Target, a DUF5069 domain-containing protein from Planctomycetota: MPRRQLRERFEALARTWRNECRFSSSMTEIAMHPAYQQIIGMGRDAVEFLLQELDRQPDHWFWALCAITGEDPVPPEDKGDLAAMAKVWLHWGKEHHYV
Binder at the start, a nanobody: QVQLVESGGGSVQAGGSLRLSCAASGNILNVYIRGWFRQAPGKEREGVAALRVPPGTTYYADSVKGRFTVSLDNAKNTVYLQMNSLKPEDTALYYCAAGGSMLPRNILDPSEYDYWGQGTQVTVSA

Backbone model:
Amino acid sequence: MPRRQLRERFEALARTWRNECRFSSSMTEIAMHPAYQQIIGMGRDAVEFLLQELDRQPDHWFWALCAITGEDPVPPEDKGDLAAMAKVWLHWGKEHHYV
Amino acid sequence: QVQLVESGGGSVQAGGSLRLSCAASGNILNVYIRGWFRQAPGKEREGVAALRVPPGTTYYADSVKGRFTVSLDNAKNTVYLQMNSLKPEDTALYYCAAGGSMLPRNILDPSEYDYWGQGTQVTVSA
């Protein structure tokens, strides 16, 4: 699939997820949402897009990144701080050549 | 921050049942593991039961398998520990815990957890 079509698919799925999950207080509802699951199903093709979205607006993308990459690079002191966690993942993305 | 409040402890005769509750509040959307631990007088704190959030996979210490069940009510952000067939050896102060580790090496190890409740006493008489 061309890169432009992948980006368009990611953006449509992310928009759907945000619209349907923005008031959820349950990580299970967030992560099990069909659009979120389809983003995970894009695999590593979605990693750059997820990282760009974290840079633009920190959000609950950490589970998707962990599910795709098998990595959990956030140190204990940053857990729960969305901005700090996003910065850690963006640094990880640069080291692994996704951004 | 995450606040955890345990309830449901008490005294029961051997063979009885109790259900512990652990309500979570605060920044819970970055909590990926929930666990129950216990500490008897003069002993180390030990893992009893835990689950991942998501997908809800459960884990148990060998000493409680088949007797205890951990579960999560997502709507209430509350984890339960159903304790059946209780033995005097189960007497301990029970703690709930929560953590941000998405890939825990040992989900029953206290070092995996970032937030702790104050504990609720369970006493099982012979």

Binder residues are numbered sequentially along the chain shown, not by an antibody scheme. Every structure here is a model, and every stated effect on binding comes from a computed judgement of the interface, not from an experiment.

The site on the target is a largely greasy surface with a polar rim. Helices supply Met27, Ile30, Ala31, Met32, Phe62, Trp63, Cys66, Leu82 and Met85; loops supply Ser24 to Ser26, His60, Gly70, Glu71, Asp72, Lys79 and Gly80. In the starting model, the binder's first loop sets Leu29 among the target's Ser25, Ser26, Met27, Ile30 and His60, and Tyr32 against Met27 and Trp63. Pro54, in the second loop, covers Ala31, Met32 and Trp63. The third loop brings Met102 and Leu103 to the region around Cys66 and Asp72. Each trial below alters the running best, which at first is the starting design.

In the first trial, introducing leucine in place of Gly100 and proline in place of Met102 into the binder is predicted to decrease its affinity for the target greatly. Both residues sit in the third loop. Gly100 makes a backbone hydrogen bond to the target's Lys79; Met102 lies on Phe62, Trp63, Cys66 and Asp72 and bonds to Asp72 through its backbone. With both replaced, the model finds no reliable placement for the binder. Proline has less capacity for backbone hydrogen bonding, which may contribute, but the paired replacements cannot be told apart. The running best is unchanged.

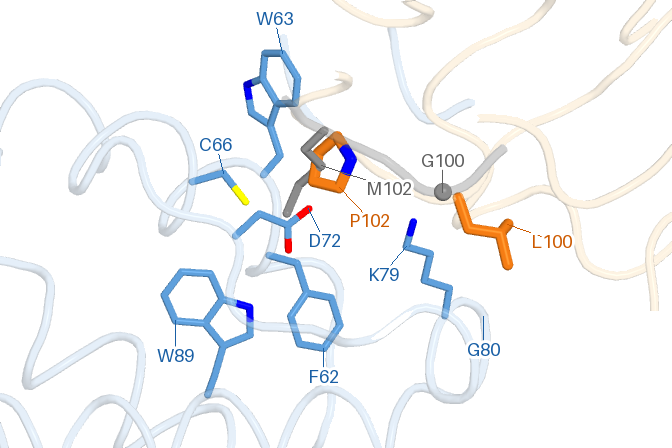
Leucine in place of Gly100 and proline in place of Met102, near the target's Trp63, Cys66, Asp72 and Lys79; the old side chains are gray, the new ones orange and the target's residues blue. Only one of the repeated predictions is pictured each time, with dashes for its possible hydrogen bonds; the text counts only contacts that most of the models share.

The second trial puts valine in place of Ser101 and proline in place of Leu103 in the binder: likely a much poorer binder than the running best. Ser101 makes only slight contact with the target's Asp72 and Lys79, whereas Leu103 rests on Cys66, Glu71 and Asp72. The altered loop has no dependable modelled position. A plausible reason is that proline offers less greasy surface than leucine at this contact. Neither replacement is kept.

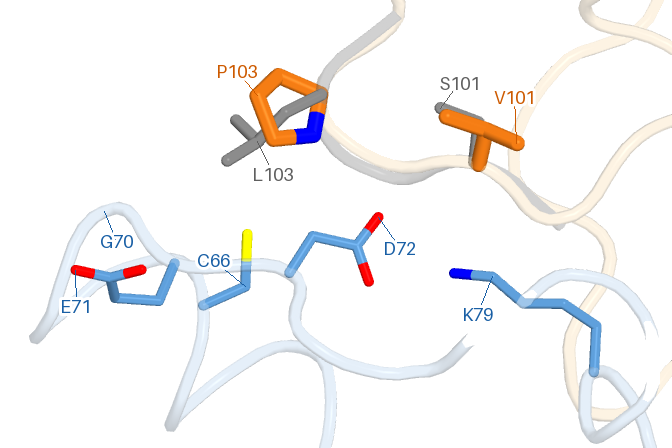
Valine in place of Ser101 and proline in place of Leu103, laid onto the earlier design's pose beside the target's Cys66, Glu71, Asp72 and Lys79.

In the third trial, leucine in place of Tyr32 with arginine in place of Pro54 yields a binder that, compared to the running best, is predicted to grip the target far less firmly. Tyr32 lies against the target's Met27 and Trp63, and Pro54 against Ala31, Met32 and Trp63. The model loses its clear view of both contacts. Arginine brings a positive charge to a mostly greasy patch, a probable handicap, though the loss of tyrosine's ring may matter as well. The running best stands.

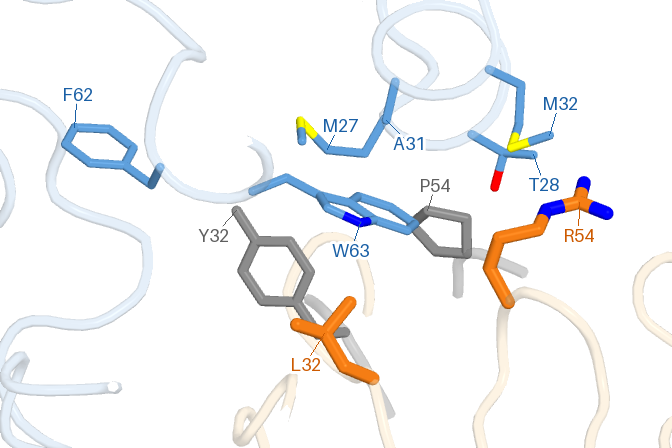
Leucine in place of Tyr32 and arginine in place of Pro54, with the target's Met27, Ala31, Met32 and Trp63.

The fourth trial exchanges characters within the first loop. Upon placing isoleucine in place of Asn27 and asparagine in place of Leu29, the complex with the target is expected to form far less readily. Asn27 uses its side chain to hydrogen-bond to the backbone of the target's Gly80; Leu29 fills the space among Ser25, Ser26, Met27, Ile30 and His60. No trustworthy arrangement replaces these contacts. Isoleucine's side chain cannot make a hydrogen bond, and asparagine is polar where leucine was greasy, so both changes plausibly hurt. The design reverts.

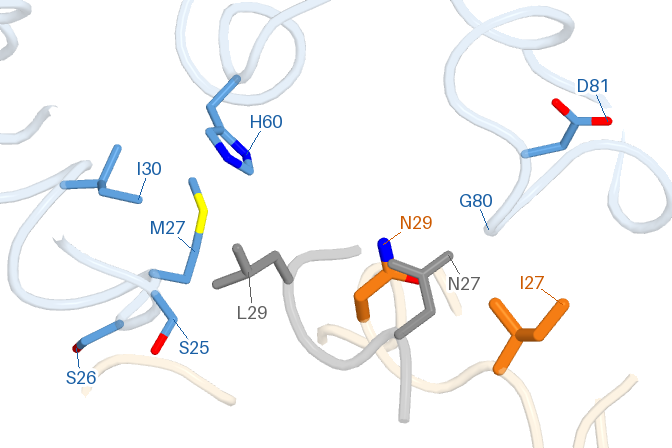
Isoleucine in place of Asn27 and asparagine in place of Leu29, near the target's Ser25, Met27, Ile30, His60 and Gly80.

In the fifth trial, phenylalanine in place of Tyr32 together with methionine in place of Arg52 is predicted to weaken binding greatly. Phenylalanine keeps an aromatic ring for the target's Met27 and Trp63 but lacks tyrosine's hydroxyl. Arg52, in the second loop, makes only a marginal contact with Trp63, and methionine removes its charge. The modelled pose becomes uncertain, yet the earlier contacts show no hydrogen bond from either side chain that would explain so large a loss. The running best remains in place.

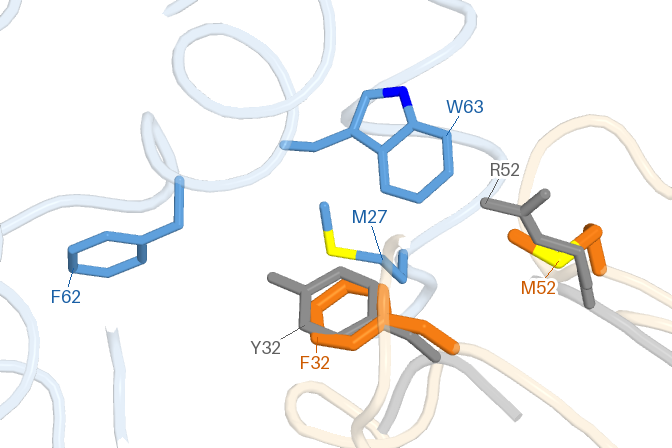
Phenylalanine in place of Tyr32 and methionine in place of Arg52, facing the target's Met27, Phe62 and Trp63.

Flag on the sixth trial, alanine in place of Pro54 and asparagine in place of Asp114: possible large affinity loss, as predicted. Pro54 covers the target's Ala31, Met32 and Trp63, while Asp114, late in the third loop, makes a glancing contact with Pro76. The model cannot place the changed binder with assurance. Alanine's smaller side chain probably covers less of the greasy patch, but the simultaneous loss of charge at position 114 keeps the cause open. Neither replacement is carried forward.

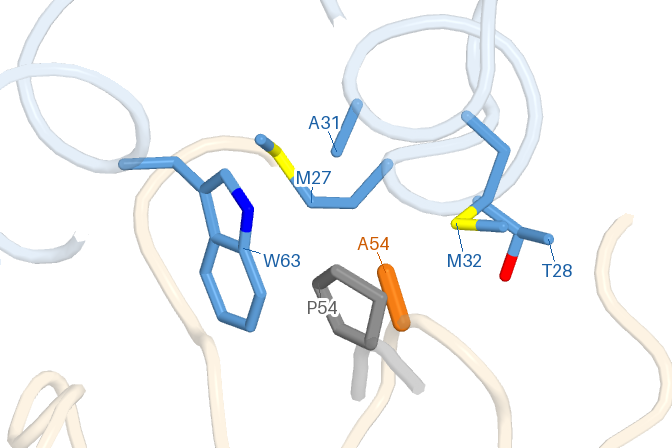
Alanine in place of Pro54, with the target's Met27, Thr28, Ala31, Met32 and Trp63.

In the seventh trial, introducing phenylalanine in place of Leu29 and leucine in place of Gly100 into the binder is predicted to decrease its affinity for the target, plainly though not drastically. Here the pose survives. Phe29 still meets the target's Ser25, Ser26, Ile30 and His60 but no longer Met27. Leu100 lies on Lys79 without the backbone hydrogen bond that Gly100 made, and Asn27 loses its packing against Gly80. Phenylalanine's larger, flatter side chain may suit this pocket less well than leucine's. The running best is retained.

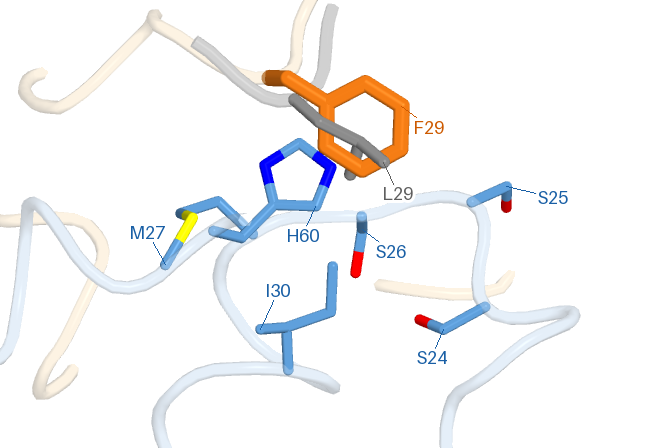
Phenylalanine in place of Leu29, among the target's Ser25, Ser26, Met27, Ile30 and His60.

The eighth trial puts isoleucine in place of Val53 and asparagine in place of Ser101 in the binder: likely a much poorer binder than the running best. Val53, in the second loop, lightly touches the target's Met27 and Thr28; Ser101 is similarly marginal against Asp72 and Lys79. Both replacements are chemically modest, adding a little bulk, yet the model no longer commits to a pose. Such light contacts do not explain the size of the loss. Both are discarded.

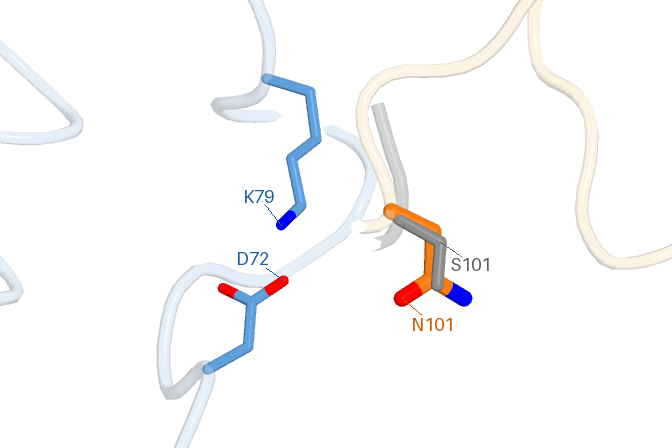
Asparagine in place of Ser101, close to the target's Asp72 and Lys79.

In the ninth trial, proline in place of Leu29 with leucine in place of Tyr32 yields a binder that, compared to the running best, is predicted to grip the target far less firmly. Leu29 sits among the target's Ser25, Ser26, Met27, Ile30 and His60, and Tyr32 spans Met27 and Trp63. No well-determined pose shows what becomes of them. Leucine is greasy but not aromatic, so a lost ring contact with Trp63 is one likely cost; proline's share cannot be separated. The earlier design is kept.

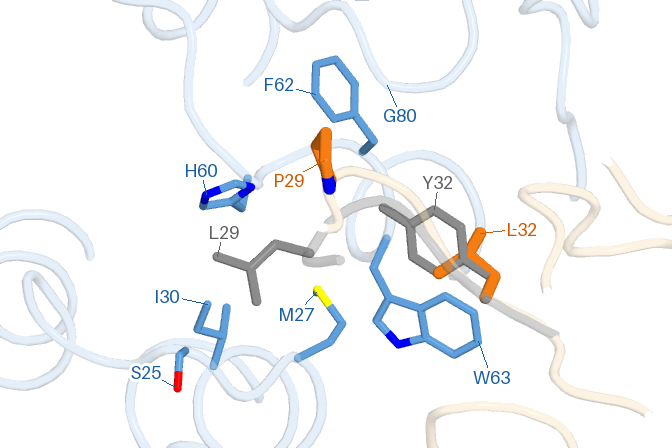
Proline in place of Leu29 and leucine in place of Tyr32, laid onto the earlier design's pose near the target's Met27, Ile30, His60 and Trp63.

The tenth trial returns to two lightly engaged positions. Upon placing valine in place of Arg52 and lysine in place of Ser101, the complex with the target is expected to form far less readily. Arg52 grazes the target's Trp63, and Ser101 grazes Asp72 and Lys79. The new pose is not resolved with confidence. Lysine at 101 brings a positive charge near the target's own Lys79, so repulsion is possible, although Asp72 close by could offset it. The running best does not change.

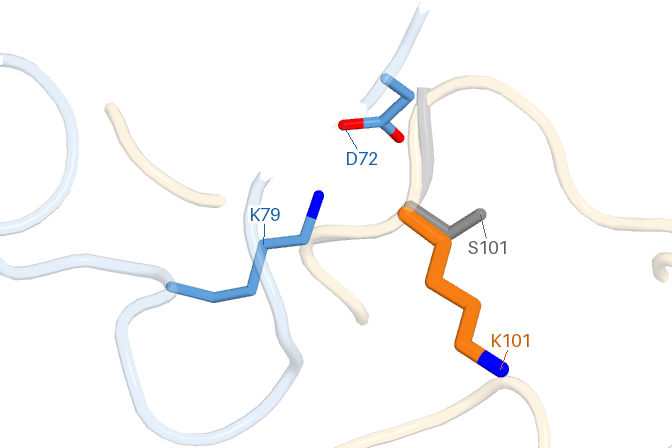
Lysine in place of Ser101, laid onto the earlier design's pose beside the target's Asp72 and Lys79.

In the eleventh trial, tyrosine in place of Arg52 together with arginine in place of Leu103 is predicted to weaken binding greatly. Leu103 rests on the target's Cys66, Glu71 and Asp72. The two acidic neighbours might seem to invite arginine's positive charge, but the model finds no secure pose in which that pairing appears. Losing leucine's greasy surface may cost more than the charge returns, with tyrosine at 52 a second possible cause. Both replacements are dropped.

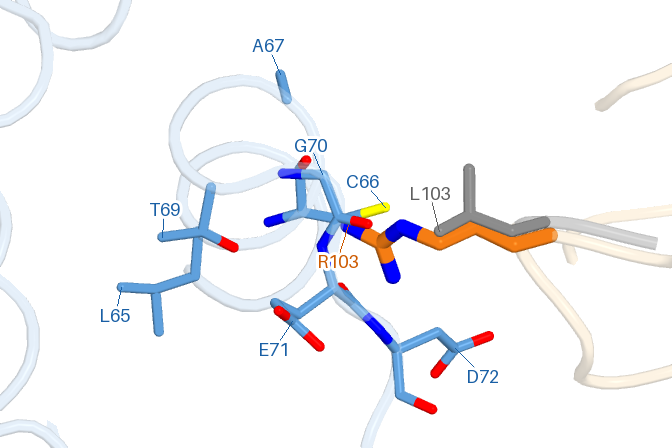
Arginine in place of Leu103, laid onto the earlier design's pose near the target's Cys66, Gly70, Glu71 and Asp72.

Flag on the twelfth trial, phenylalanine in place of Asn30 and leucine in place of Gly100: possible affinity gain, as predicted, and a plain one. Asn30 touched only the target's Gly80 and Met85; Phe30 reaches His60, Gly80, Leu82 and Met85. Leu100 keeps the backbone hydrogen bond to Lys79 and adds side-chain contact with it. Asn74, in the framework, gains contact and a hydrogen bond with Ser26, while Asn27 loses its packing on Gly80. Phenylalanine's broad greasy surface plausibly suits Leu82 and Met85, but the pair shares the credit. Both replacements are carried forward in the new running best.

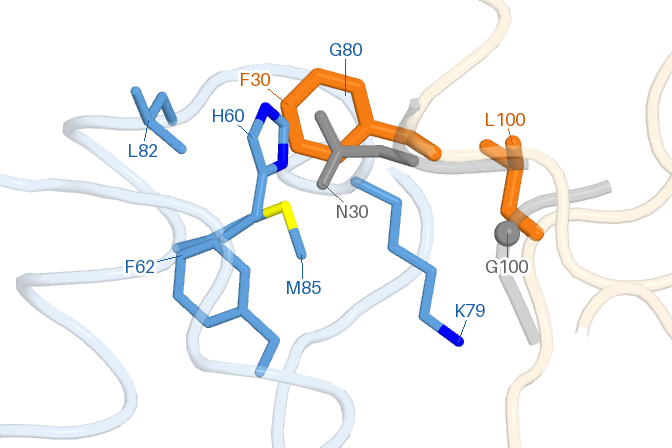
Phenylalanine in place of Asn30 and leucine in place of Gly100, with the target's His60, Lys79, Gly80, Leu82 and Met85.

In the thirteenth trial, introducing methionine in place of Arg52 and glycine in place of Leu103 into the binder is predicted to decrease its affinity for the target greatly. Arg52 still makes little contact with the target's Trp63, and Leu103 still lies on Cys66, Glu71 and Asp72. The model offers no settled position for the changed binder. Glycine has no side chain with which to cover that surface, a likely part of the loss. The running best keeps Arg52 and Leu103.

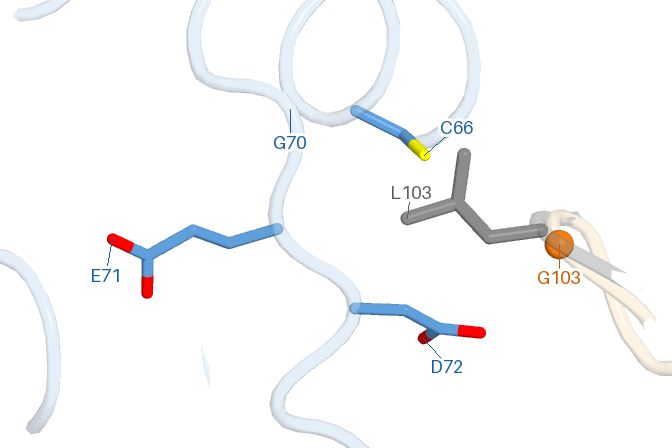
Glycine in place of Leu103, by the target's Cys66, Gly70, Glu71 and Asp72.

The fourteenth trial puts leucine in place of Phe30 and tyrosine in place of Met102 in the binder: likely a much poorer binder than the running best. Phe30 contacts the target's His60, Gly80, Leu82 and Met85; Met102 covers Phe62, Trp63, Cys66 and Asp72, with a backbone hydrogen bond to Asp72. Neither set of contacts can be traced reliably afterwards. Leucine is greasy but smaller than phenylalanine and has no ring, so it may cover less here. Tyrosine's part remains unknown, and both are rejected.

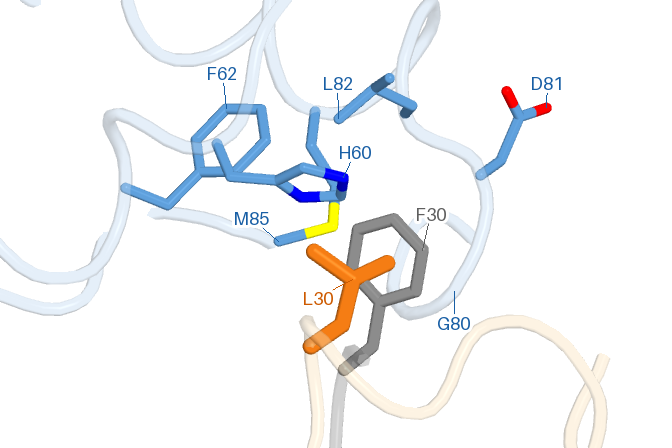
Leucine in place of Phe30, near the target's His60, Gly80, Leu82 and Met85.

In the fifteenth trial, lysine in place of Leu100 with phenylalanine in place of Met102 yields a binder that, compared to the running best, is predicted to grip the target far less firmly. Leu100 both packs against the target's Lys79 and bonds to it through the backbone; Met102 spans Phe62, Trp63, Cys66 and Asp72. The model gives no firm pose for the replacements. Lysine at 100 would set two positive charges close together, a reasonable suspect, but phenylalanine at 102 is not cleared. The running best holds.

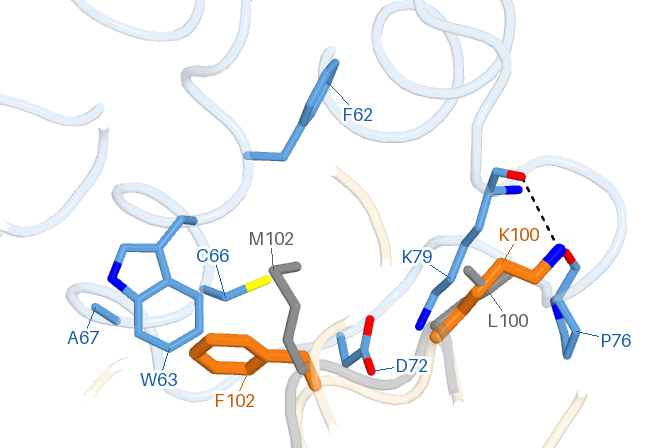
Lysine in place of Leu100 and phenylalanine in place of Met102, beside the target's Trp63, Cys66, Asp72 and Lys79.

The sixteenth trial stays in the third loop. Upon placing proline in place of Met102 and asparagine in place of Asp114, the complex with the target is expected to form more readily, a plain gain. Pro102 keeps contact with the target's Trp63, Cys66 and Asp72 but gives up Phe62 and the backbone bond to Asp72. Leu103 adds Gly70, and framework Asn77 hydrogen-bonds to the backbone of Ser25. Against this, Asn74 loses Ser26, and Leu100 its backbone bond to Lys79. Position 114 has no steady contact before or after. The tally does not clearly explain the gain, and the same proline fared badly in the first trial, in a different background. Both replacements join the running best.

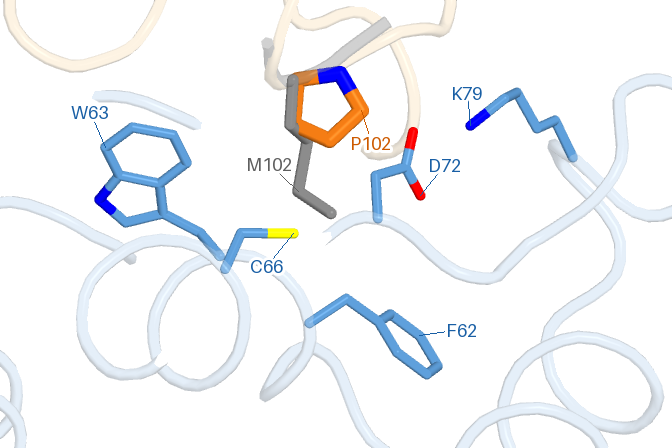
Proline in place of Met102, with the target's Phe62, Trp63, Cys66, Asp72 and Lys79.

In the seventeenth trial, tryptophan in place of Tyr32 together with isoleucine in place of Val53 is predicted to weaken binding greatly, even though the pose is retained. Trp32 stays on the target's Trp63 but leaves Met27, and Ile53 touches Met27 less closely than Val53 did. Asn74 no longer packs on Thr28, and Asn77 loses its bond to Ser25. Pro55 newly meets Met32, and Leu100 regains its backbone bond to Lys79, without rescuing the design. Added bulk at both positions may disturb the fit around Met27. The running best is unaltered.

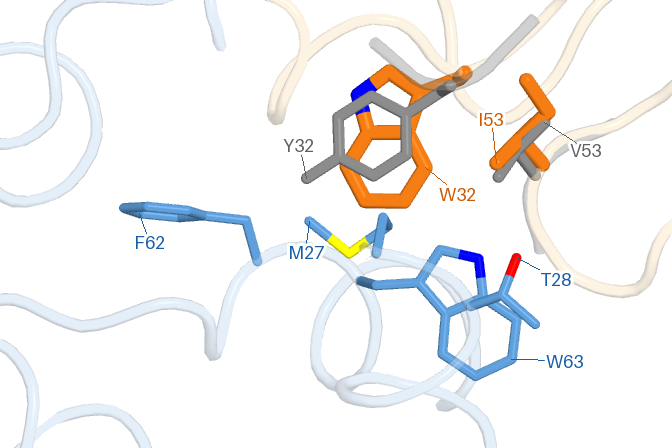
Tryptophan in place of Tyr32 and isoleucine in place of Val53, near the target's Met27, Thr28, Phe62 and Trp63.

Flag on the eighteenth trial, phenylalanine in place of Leu29 and alanine in place of Pro54: possible large affinity loss, as predicted. Phe29 gains the target's Ser24 and keeps Ser25, Ser26, Ile30 and His60, but loses Met27. Ala54 retains only Met32, where Pro54 also covered Met27, Ala31 and Trp63. Asn77 loses its bond to Ser25; new contacts from Phe30 to Phe62 and Pro55 to Met32 do not compensate. Alanine's smaller surface is a likely contributor, alongside the change at 29. Neither replacement is adopted.

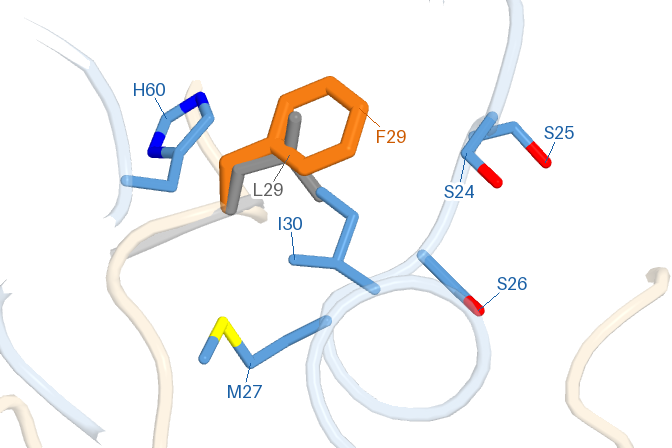
Phenylalanine in place of Leu29, among the target's Ser24, Ser25, Ser26, Met27, Ile30 and His60.

The best design overall is therefore the one from the sixteenth trial, carrying Phe30, Leu100, Pro102 and Asn114, and it is predicted to bind far better than the start: QVQLVESGGGSVQAGGSLRLSCAASGNILFVYIRGWFRQAPGKEREGVAALRVPPGTTYYADSVKGRFTVSLDNAKNTVYLQMNSLKPEDTALYYCAAGLSPLPRNILDPSEYNYWGQGTQVTVSA

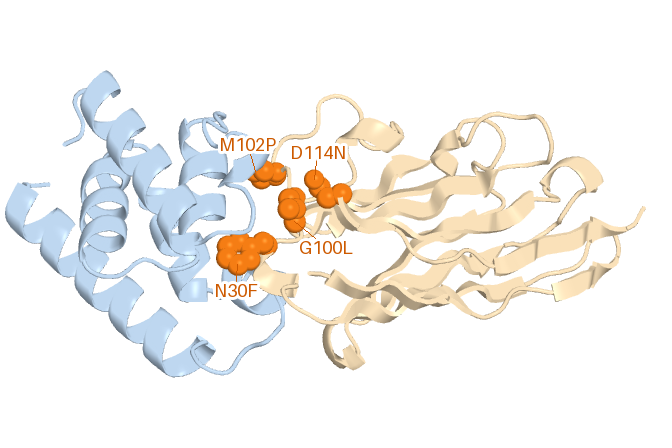
The whole complex, with the target in pale blue, the binder in pale orange and the side chains that differ from the start as orange spheres.

Taken together, the predictions favor a binder that covers the target's greasy helical surface with closely fitted side chains and keeps a few polar contacts at the rim. Leucine at 29 serves the pocket around Met27, Ile30 and His60; asparagine, proline and phenylalanine there all belong to poorer designs. Tyrosine at 32 suits Met27 and Trp63 better than leucine, phenylalanine or tryptophan appears to, and proline at 54 is favored over alanine or arginine. At 30, a large aromatic side chain seems right for Leu82 and Met85, with leucine a doubtful substitute.

In the third loop, leucine at 103 is worth keeping: proline, arginine and glycine all accompany large predicted losses. Leucine at 100 and proline at 102 depend on their surroundings, since each appears in both favored and disfavored designs; lysine at 100, facing the target's Lys79, is best avoided. Asn27 is worth retaining for its side-chain bond to Gly80. Arg52, Val53 and Ser101 touch the target only lightly in the starting model, yet every design that changes them is predicted to be much poorer, so light contact is no licence to substitute. Because replacements always came in pairs, these preferences are strongest where several different partners agree, as at 29, 32, 54 and 103, and remain tentative elsewhere.